Designing a minibinder against the phosphatase PhoE

The target is the broad specificity phosphatase PhoE, from the Terrabacteria group: MTKFYFIRHGETDFTLADTKIYKNWGFNMLPLSNKGVEQIKATAKDKRLKSAKIIVTSPYGRAMHSAAIISKELGIDLVVETNLHEWVANIDYNYIPDDEAKENLKEFFKNDGEKSNDPKYNYETANSMKDRVYLVLEKYKNYGEVIIVCHGLLMERFLDVCEVSNGEIVEYILE

The starting binder has 71 residues: MKKLENNPKLSEEDLEYIERKVEKFLLEDLGVEEEEIEKAEDVRVFPIERGWPVVFRFRGHRYVLQIPKKR

The predicted pose of the binder on its target:
């Protein structure tokens, strides 16, 4: 039996989000806000995490910032797993504007996470997200207790939960 | 423990197996007293190819227990 502590990153600092670098190319490099830092400092002190052996984090700035705070508190190593990235609005991985990404998200929910019949929409499916998370869990399933730092939509679709808060811990038990 | 909210296709045998696994987890891994088992809330099962993930809430915490299909 392996226990995974899924943690949604803290609140993101969006103060630079409408600048040329960070509204597009650099958006996923944005760090935690001051509130986000305090959220994760509180999360890191949760006694359930004391037996964790390793932190596995998404590559996005908000997730790595969260993981670093937890690593400092618990004194355990972290590793980056690119497969923990958030939902992808366009799987050819070209940049699309925020308003188009929001349209793709609406289409995703309309189809319950399945591929759209309209070829205009090329978003990542719910099954694609689940598959890449399973690949990560398989790598770490023998560690006993593992912290996973990642994202809201990814957690909701993988864990079948809704309304995941910043810094919230959801325990996933693999028998 | 509440029955499936969105999946009526589980047999009574499957339900009994799932309930035993959740009870075992609560008793043995969380150390819950037997009288506290009924306090698991919002219990849902989502049958998938890999088995039966059971989602529930207990004492303000959310859990996902991935149960393998019985062999």
């Amino acid at each position: 039996m392996t226990k995974f502590y899924f943690i949604r990153h803290g609140e993101t600092d969006f103060t630079l989000a409408d600048t040329k670098i960070y509204k597009n190319w650099g958006f996923n490099m944005l760090p935690l806000s001051n509130k986000g830092v305090e959220q994760i400092k509180a999360t890191a002190k949760d006694k359930r995490l004391k037996s964790a052996k390793i932190i596995v984090t998404s590559p996005y700035g908000r997730a790595m910032h969260s993981a670093a705070i937890i690593s400092k508190e618990l004194g355990i190593d972290l590793v980056v797993e690119t497969n923990l990235h958030e939902w992808v609005a366009n799987i050819d991985y070209n940049y699309i504007p925020d308003d188009e990404a929001k349209e793709n998200l609406k289409e995703f929910f309309k189809n319950d996470g399945e591929k759209s019949n309209d070829p205009k929409y090329n978003y990542e499916t719910a099954n694609s997200m689940k598959d890449r998370v399973y690949l990560v869990l398989e790598k770490y399933k023998n560690y006993g207790e593992v912290i996973i730092v990642c994202h809201g939509l990814l957690m909701e679709r993988f864990l079948d939960v809704c309304e995941v808060s910043n810094g919230e811990i959801v325990e996933y038990i693999l028998e | 423990m509440k029955k499936l909210e969105n999946n009526p296709k589980l047999s009574e045998e499957d339900l009994e197996y799932i309930e035993r696994k959740v009870e075992k987890f609560l008793l043995e891994d969380l150390g819950v007293e037997e009288e506290e088992i009924e306090k698991a809330e919002d219990v849902r099962v989502f049958p998938i190819e890999r088995g039966w993930p059971v989602v529930f809430r207990f004492r303000g915490h959310r859990y996902v227990l991935q149960i393998p299909k019985k062999r």

The site comprises the target's C-terminal strand around V170 to L174, the adjoining E175, helix residues Y134, F158 and L159, and a loop carrying D160. All complexes here are computer models, and all binding outcomes are predictions drawn from them, not measurements.

Each step applies swaps to the running best, initially the starting binder, which has no reliable placement on PhoE. Swapped residues belong to the binder, and their contact partners to the target.

Step 1. Q: With no starting contacts to go on, what is the net effect of E13→K + L65→M?
A: Essentially none is predicted, so the start remains the running best. M65 rests against target I173 and E175 without evident benefit, and K13 finds no steady partner.

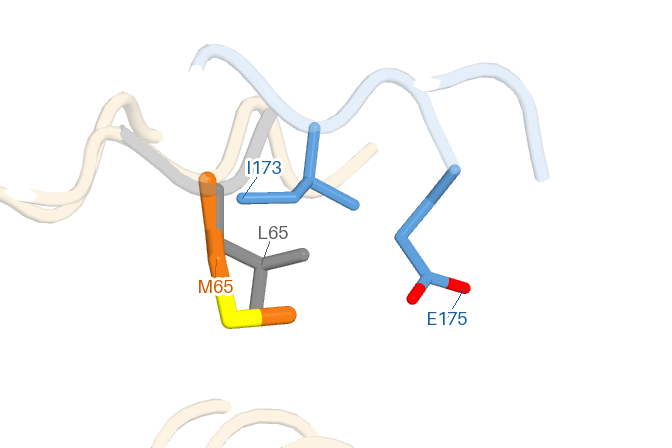
L65→M near target I173 and E175, with the old side chain gray, the new one orange and target residues blue. Throughout, dashed lines are the polar contacts of just the one model drawn; the discussion ignores those that don't recur across predictions.

Step 2. Q: Could W52→F + Q66→E, in strands 2 and 3 of the still unplaced binder, cost it some grip?
A: No, the predicted grip tightens, and both swaps are kept. E66 hydrogen-bonds to target Y172, lies against L174 and pairs backbones with I173. F52 makes no lasting contact, so E66 is the likelier contributor, though neither is tested alone.

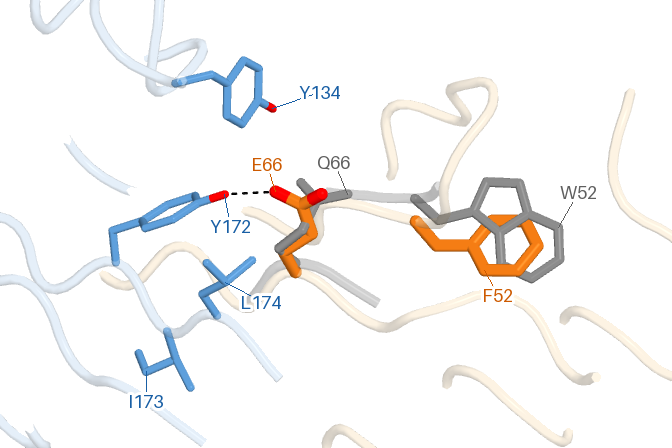
Q66→E + W52→F with target Y134, Y172, I173 and L174.

Step 3. Q: Binder F46, R50, Y63 and E66 touch target D160, Y134, E171 and Y172, respectively. Would F46→Y + R50→I + Y63→Q + E66→M make binding worse or better?
A: Far worse, by prediction, and no dependable pose remains. Methionine cannot reproduce glutamate's hydrogen bonding, one possible cause among four swaps.

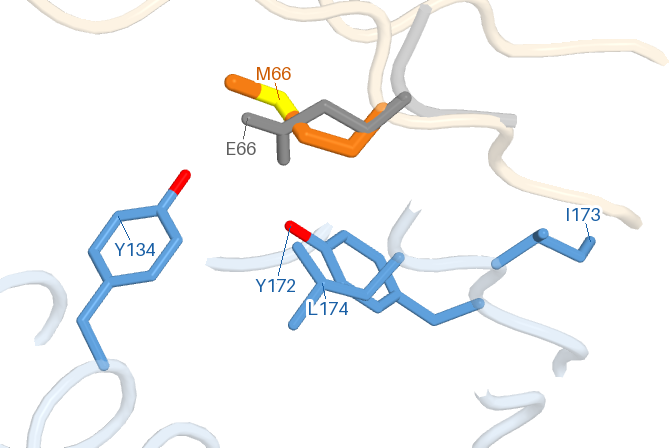
E66→M with target Y134, Y172, I173 and L174.

Step 4. Q: Binder F46 meets target D160, R62 forms a salt bridge with E168, L65 touches I173, and P68 touches E175. What is the consequence of F46→P + R62→K + L65→Y + P68→A?
A: Predicted binding is about unaltered, and the running best stands. K62 keeps the salt bridge, Y65 and the A68 backbone hydrogen-bond to target E175, and binder R44 gains a salt bridge to D160. Extra polar contacts need not add up to a gain.

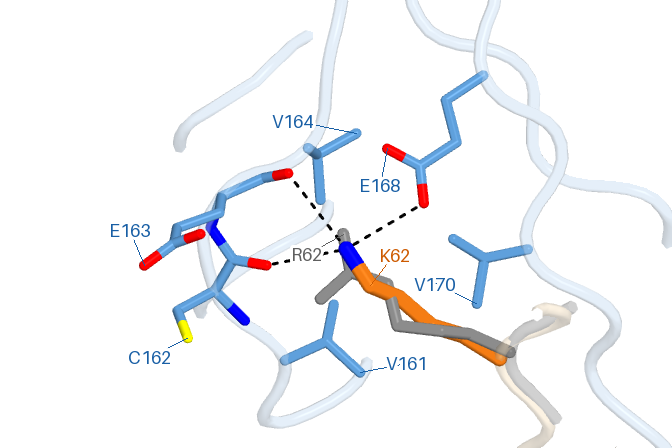
R62→K with target V161 to V164, E168 and V170.

Step 5. Q: Binder F25, H61 and Y63 touch target I173, R48 and E171, while V64 nestles against L159 and Y172. What happens with F25→Q + H61→Y + Y63→K + V64→H?
A: Predicted binding drops sharply, and the binder loses its placement. Putting polar groups on hydrophobic contacts may be responsible.

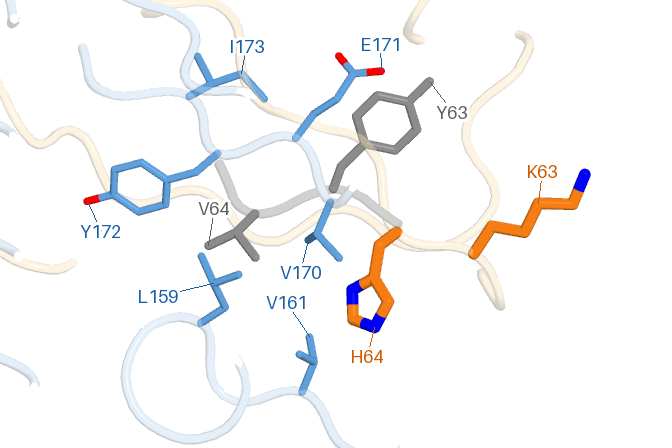
V64→H + Y63→K, laid onto the earlier pose, near target L159, E171 and Y172.

Step 6. Q: Binder H61 touches target R48, and V64 pairs backbones with E171 and I173. Does H61→E + V64→G gain or lose affinity?
A: It loses much of its predicted affinity, leaving no clear pose. Glycine removes valine's packing and favors flexibility, which could loosen the strand pairing, though E61 may share the blame.

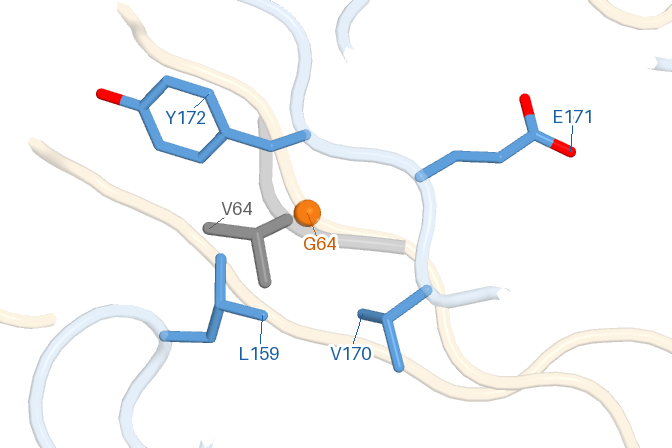
V64→G, laid onto the earlier pose, near target L159 and V170 to Y172.

Step 7. Q: Binder I48 grazes target Y134, V55 skims L159 to V161, and V64 and E66 hold the target strand. What is the net effect of I48→Y + V55→P + V64→L + E66→K?
A: A large predicted loss, with no trustworthy placement. Proline may disrupt strand 2, and the added bulk at 64 or reversed charge at 66 may also hurt.

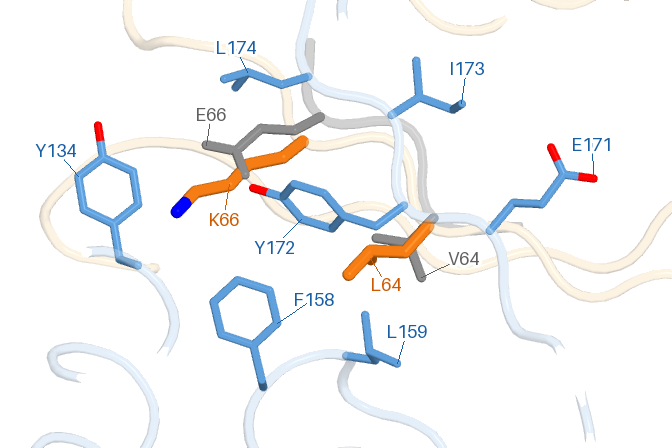
V64→L + E66→K with target Y134, L159 and E171 to L174.

Step 8. Q: Could I48→E, replacing that faint loop contact with target Y134, cost some grip?
A: No, the modelled grip stays much as before, and the swap is not kept. E48 forms a salt bridge with target K130 but sits near D160, so attraction and repulsion may cancel.

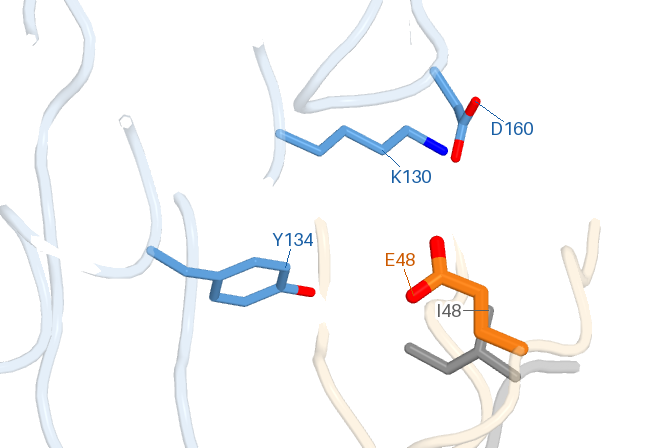
I48→E with target K130, Y134 and D160.

Step 9. Q: Binder P53, in strand 2, has no steady partner. Would P53→K make binding worse or better?
A: Far better, by prediction, giving a new running best. K53 forms a salt bridge with target D160 and hydrogen-bonds to the F158 backbone. This lone swap earns the credit, probably because lysine's long, positive side chain reaches both partners. Removing proline may also steady the strand.

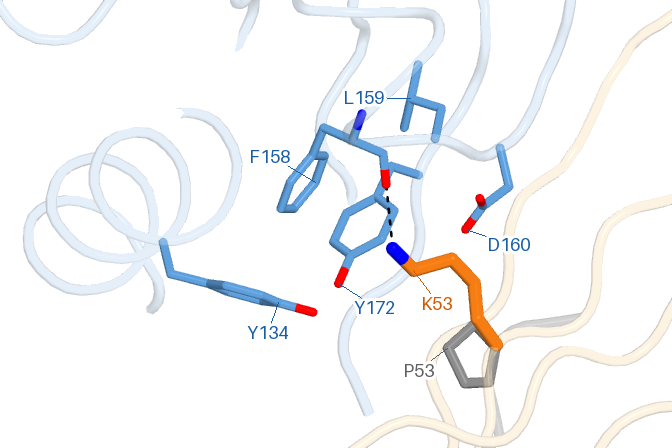
P53→K with target Y134, F158 to D160 and Y172.

Step 10. Q: Binder F46 leans on target D160, and L65 on I173. What is the consequence of F46→I + L65→M?
A: Enhanced predicted binding, and both swaps carry forward. Each position keeps its partner, and binder Y63 now also reaches target I173, suggesting a closer fit. M65 brings no gain in step 1, so I46 or the changed background may matter.

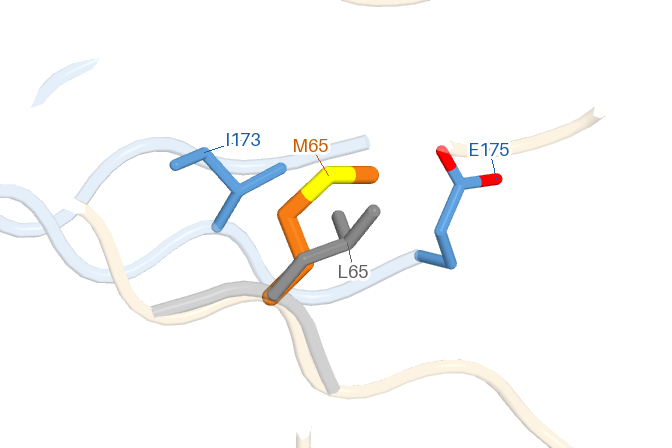
L65→M with target I173 and E175.

Step 11. Q: Binder E49 has no steady partner, K53 pairs with target D160, V64 touches L159 and Y172, and M65 touches I173. What happens with E49→D + K53→Q + V64→A + M65→L?
A: Computed binding falls steeply. Q53 keeps the hydrogen bond to target F158 but loses the salt bridge, and A64 no longer reaches L159. Binder Y63 lets go of I173, and E66 loses a backbone bond to E175. Lost charge and thinner packing plausibly combine.

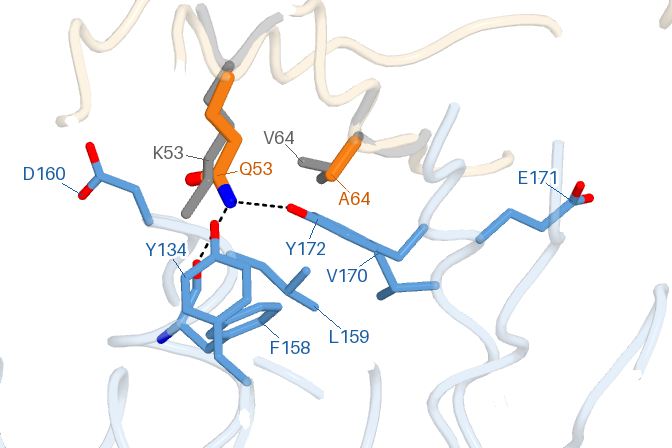
V64→A + K53→Q with target F158, L159, D160 and Y172.

Step 12. Q: Binder H61 rests on target R48. Does H61→Y gain or lose affinity?
A: Neither; predicted affinity is about unchanged, and histidine stays. Y61 rests on the same arginine, suggesting that either ring serves.

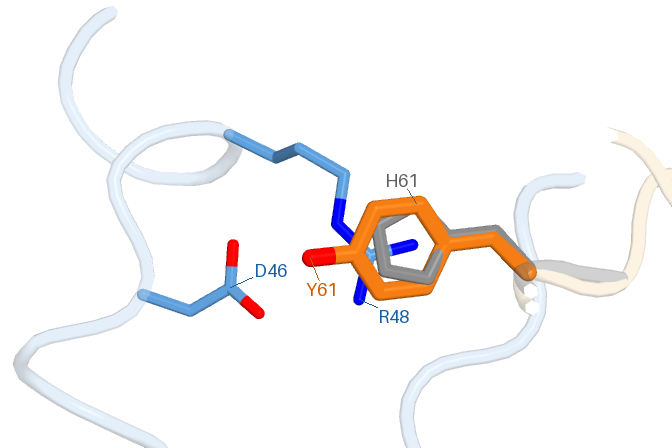
H61→Y with target D46 and R48.

Step 13. Q: Binder V64 sits against target L159 and Y172, and E66 now hydrogen-bonds to both Y134 and Y172. What is the net effect of V64→L + E66→Q?
A: A large predicted loss. The contacts hardly explain it, since only the packing of residue 66 against target Y134 disappears. Leucine may suit the strand less than branched valine does, or neutral glutamine may make weaker hydrogen bonds.

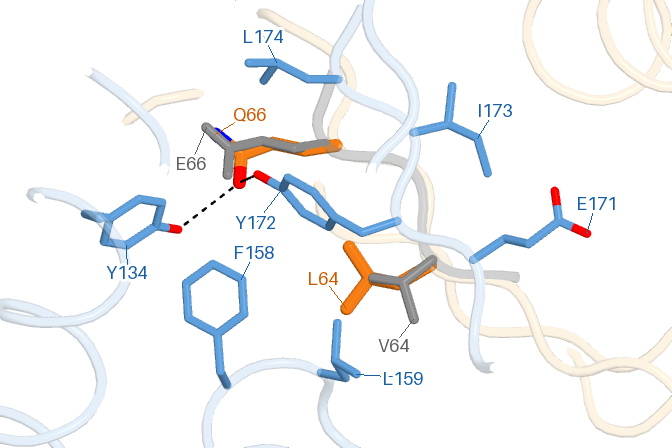
E66→Q + V64→L with target Y134, L159 and E171 to L174.

Step 14. Q: Binder K3, E12 and P47 lack steady contacts, and V55 only brushes target L159 to V161. Could K3→Q + E12→K + P47→D + V55→I cost some grip?
A: No, the predicted grip tightens, and all four join the running best. I55 brushes the same residues and the others remain unengaged, so the contacts leave this gain unexplained.

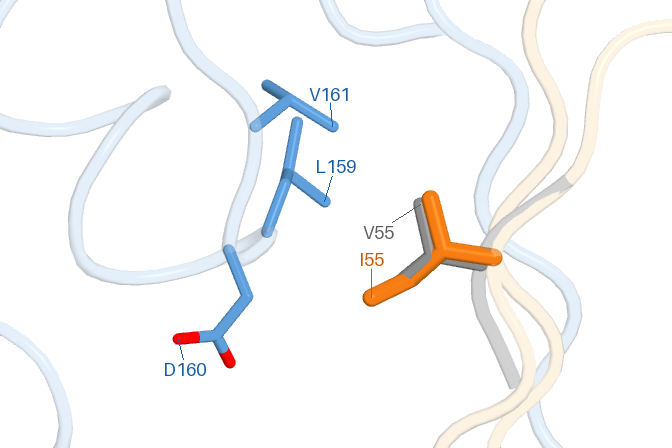
V55→I with target L159, D160 and V161.

Step 15. Q: In helix 2, binder K21 forms a salt bridge with target E175, and F25 lies against target K3 and I173. Would K21→M + F25→Y make binding worse or better?
A: Worse, in the model. Y25 adds contact with target M1 and a hydrogen bond to target K3, but M21 merely touches E175. The lost salt bridge may outweigh those additions.

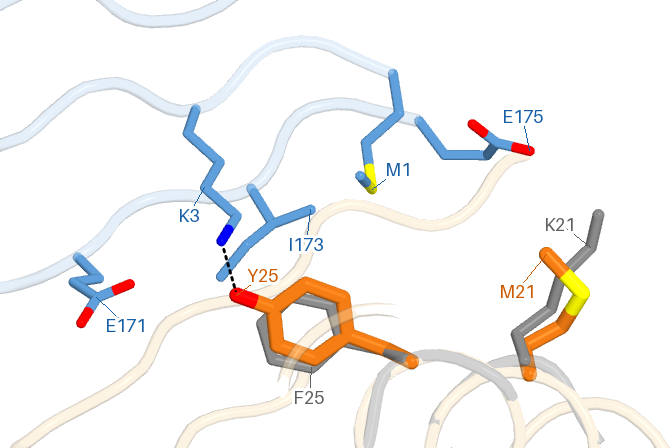
F25→Y + K21→M with target M1, K3, I173 and E175.

Step 16. Q: Binder F25 and M65 both touch target I173, R44 bonds to the D160 backbone, and V64 meets L159 and Y172. What is the consequence of F25→K + R44→S + V64→Y + M65→R?
A: Greatly reduced predicted binding, with no settled pose. Tyrosine may crowd position 64, and charged side chains probably suit target I173 poorly, but no swap is isolated.

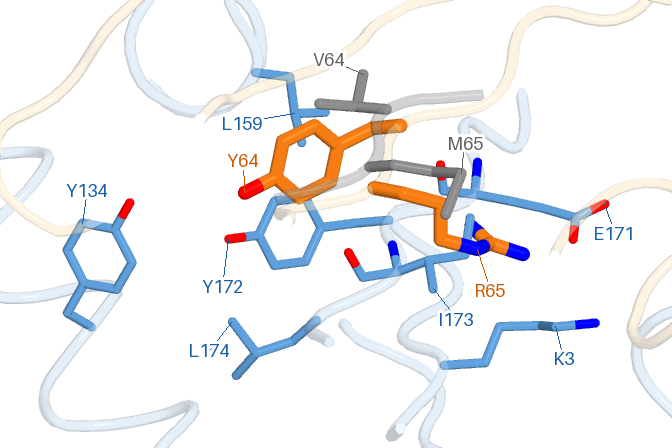
V64→Y + M65→R, laid onto the earlier pose, near target L159, Y172 and I173.

The overall best comes from step 14 and is predicted to bind far better than the start, with a confidently modelled interface. It carries K3→Q + E12→K + F46→I + P47→D + W52→F + P53→K + V55→I + L65→M + Q66→E.

Its sequence is: MKQLENNPKLSKEDLEYIERKVEKFLLEDLGVEEEEIEKAEDVRVIDIERGFKVIFRFRGHRYVMEIPKKR

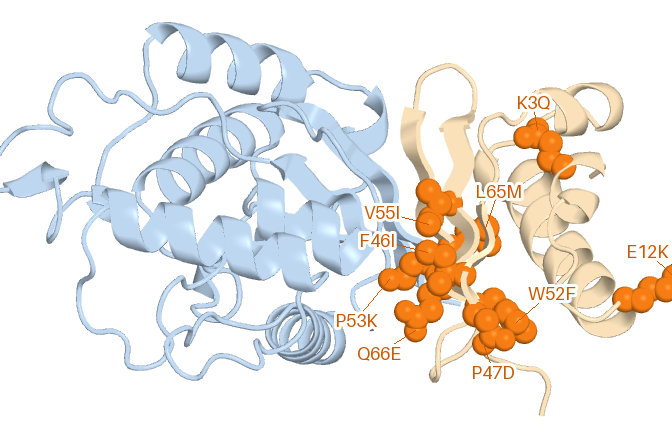
The final complex, with the target pale blue, the binder pale orange and side chains that differ from the start as orange spheres.

What does this target want? The predictions favor a binder strand that pairs backbones with target E171, I173 and E175. On it, they favor compact valine at 64 against target L159 and Y172, and glutamate at 66 bonding to Y134 and Y172. Beside it, lysine at 53, reaching target D160 and the F158 backbone, has the clearest individual support. Binder F25, Y63 and M65 cover target I173, while K21 and R62 offer positive charge to E175 and E168. Position 61 accepts either histidine or tyrosine.

The predictions disfavor resizing binder V64, removing the charge at 21, 53 or 66, and putting charged or small polar groups around target I173. These cautions come from combined swaps, so each remains an inference.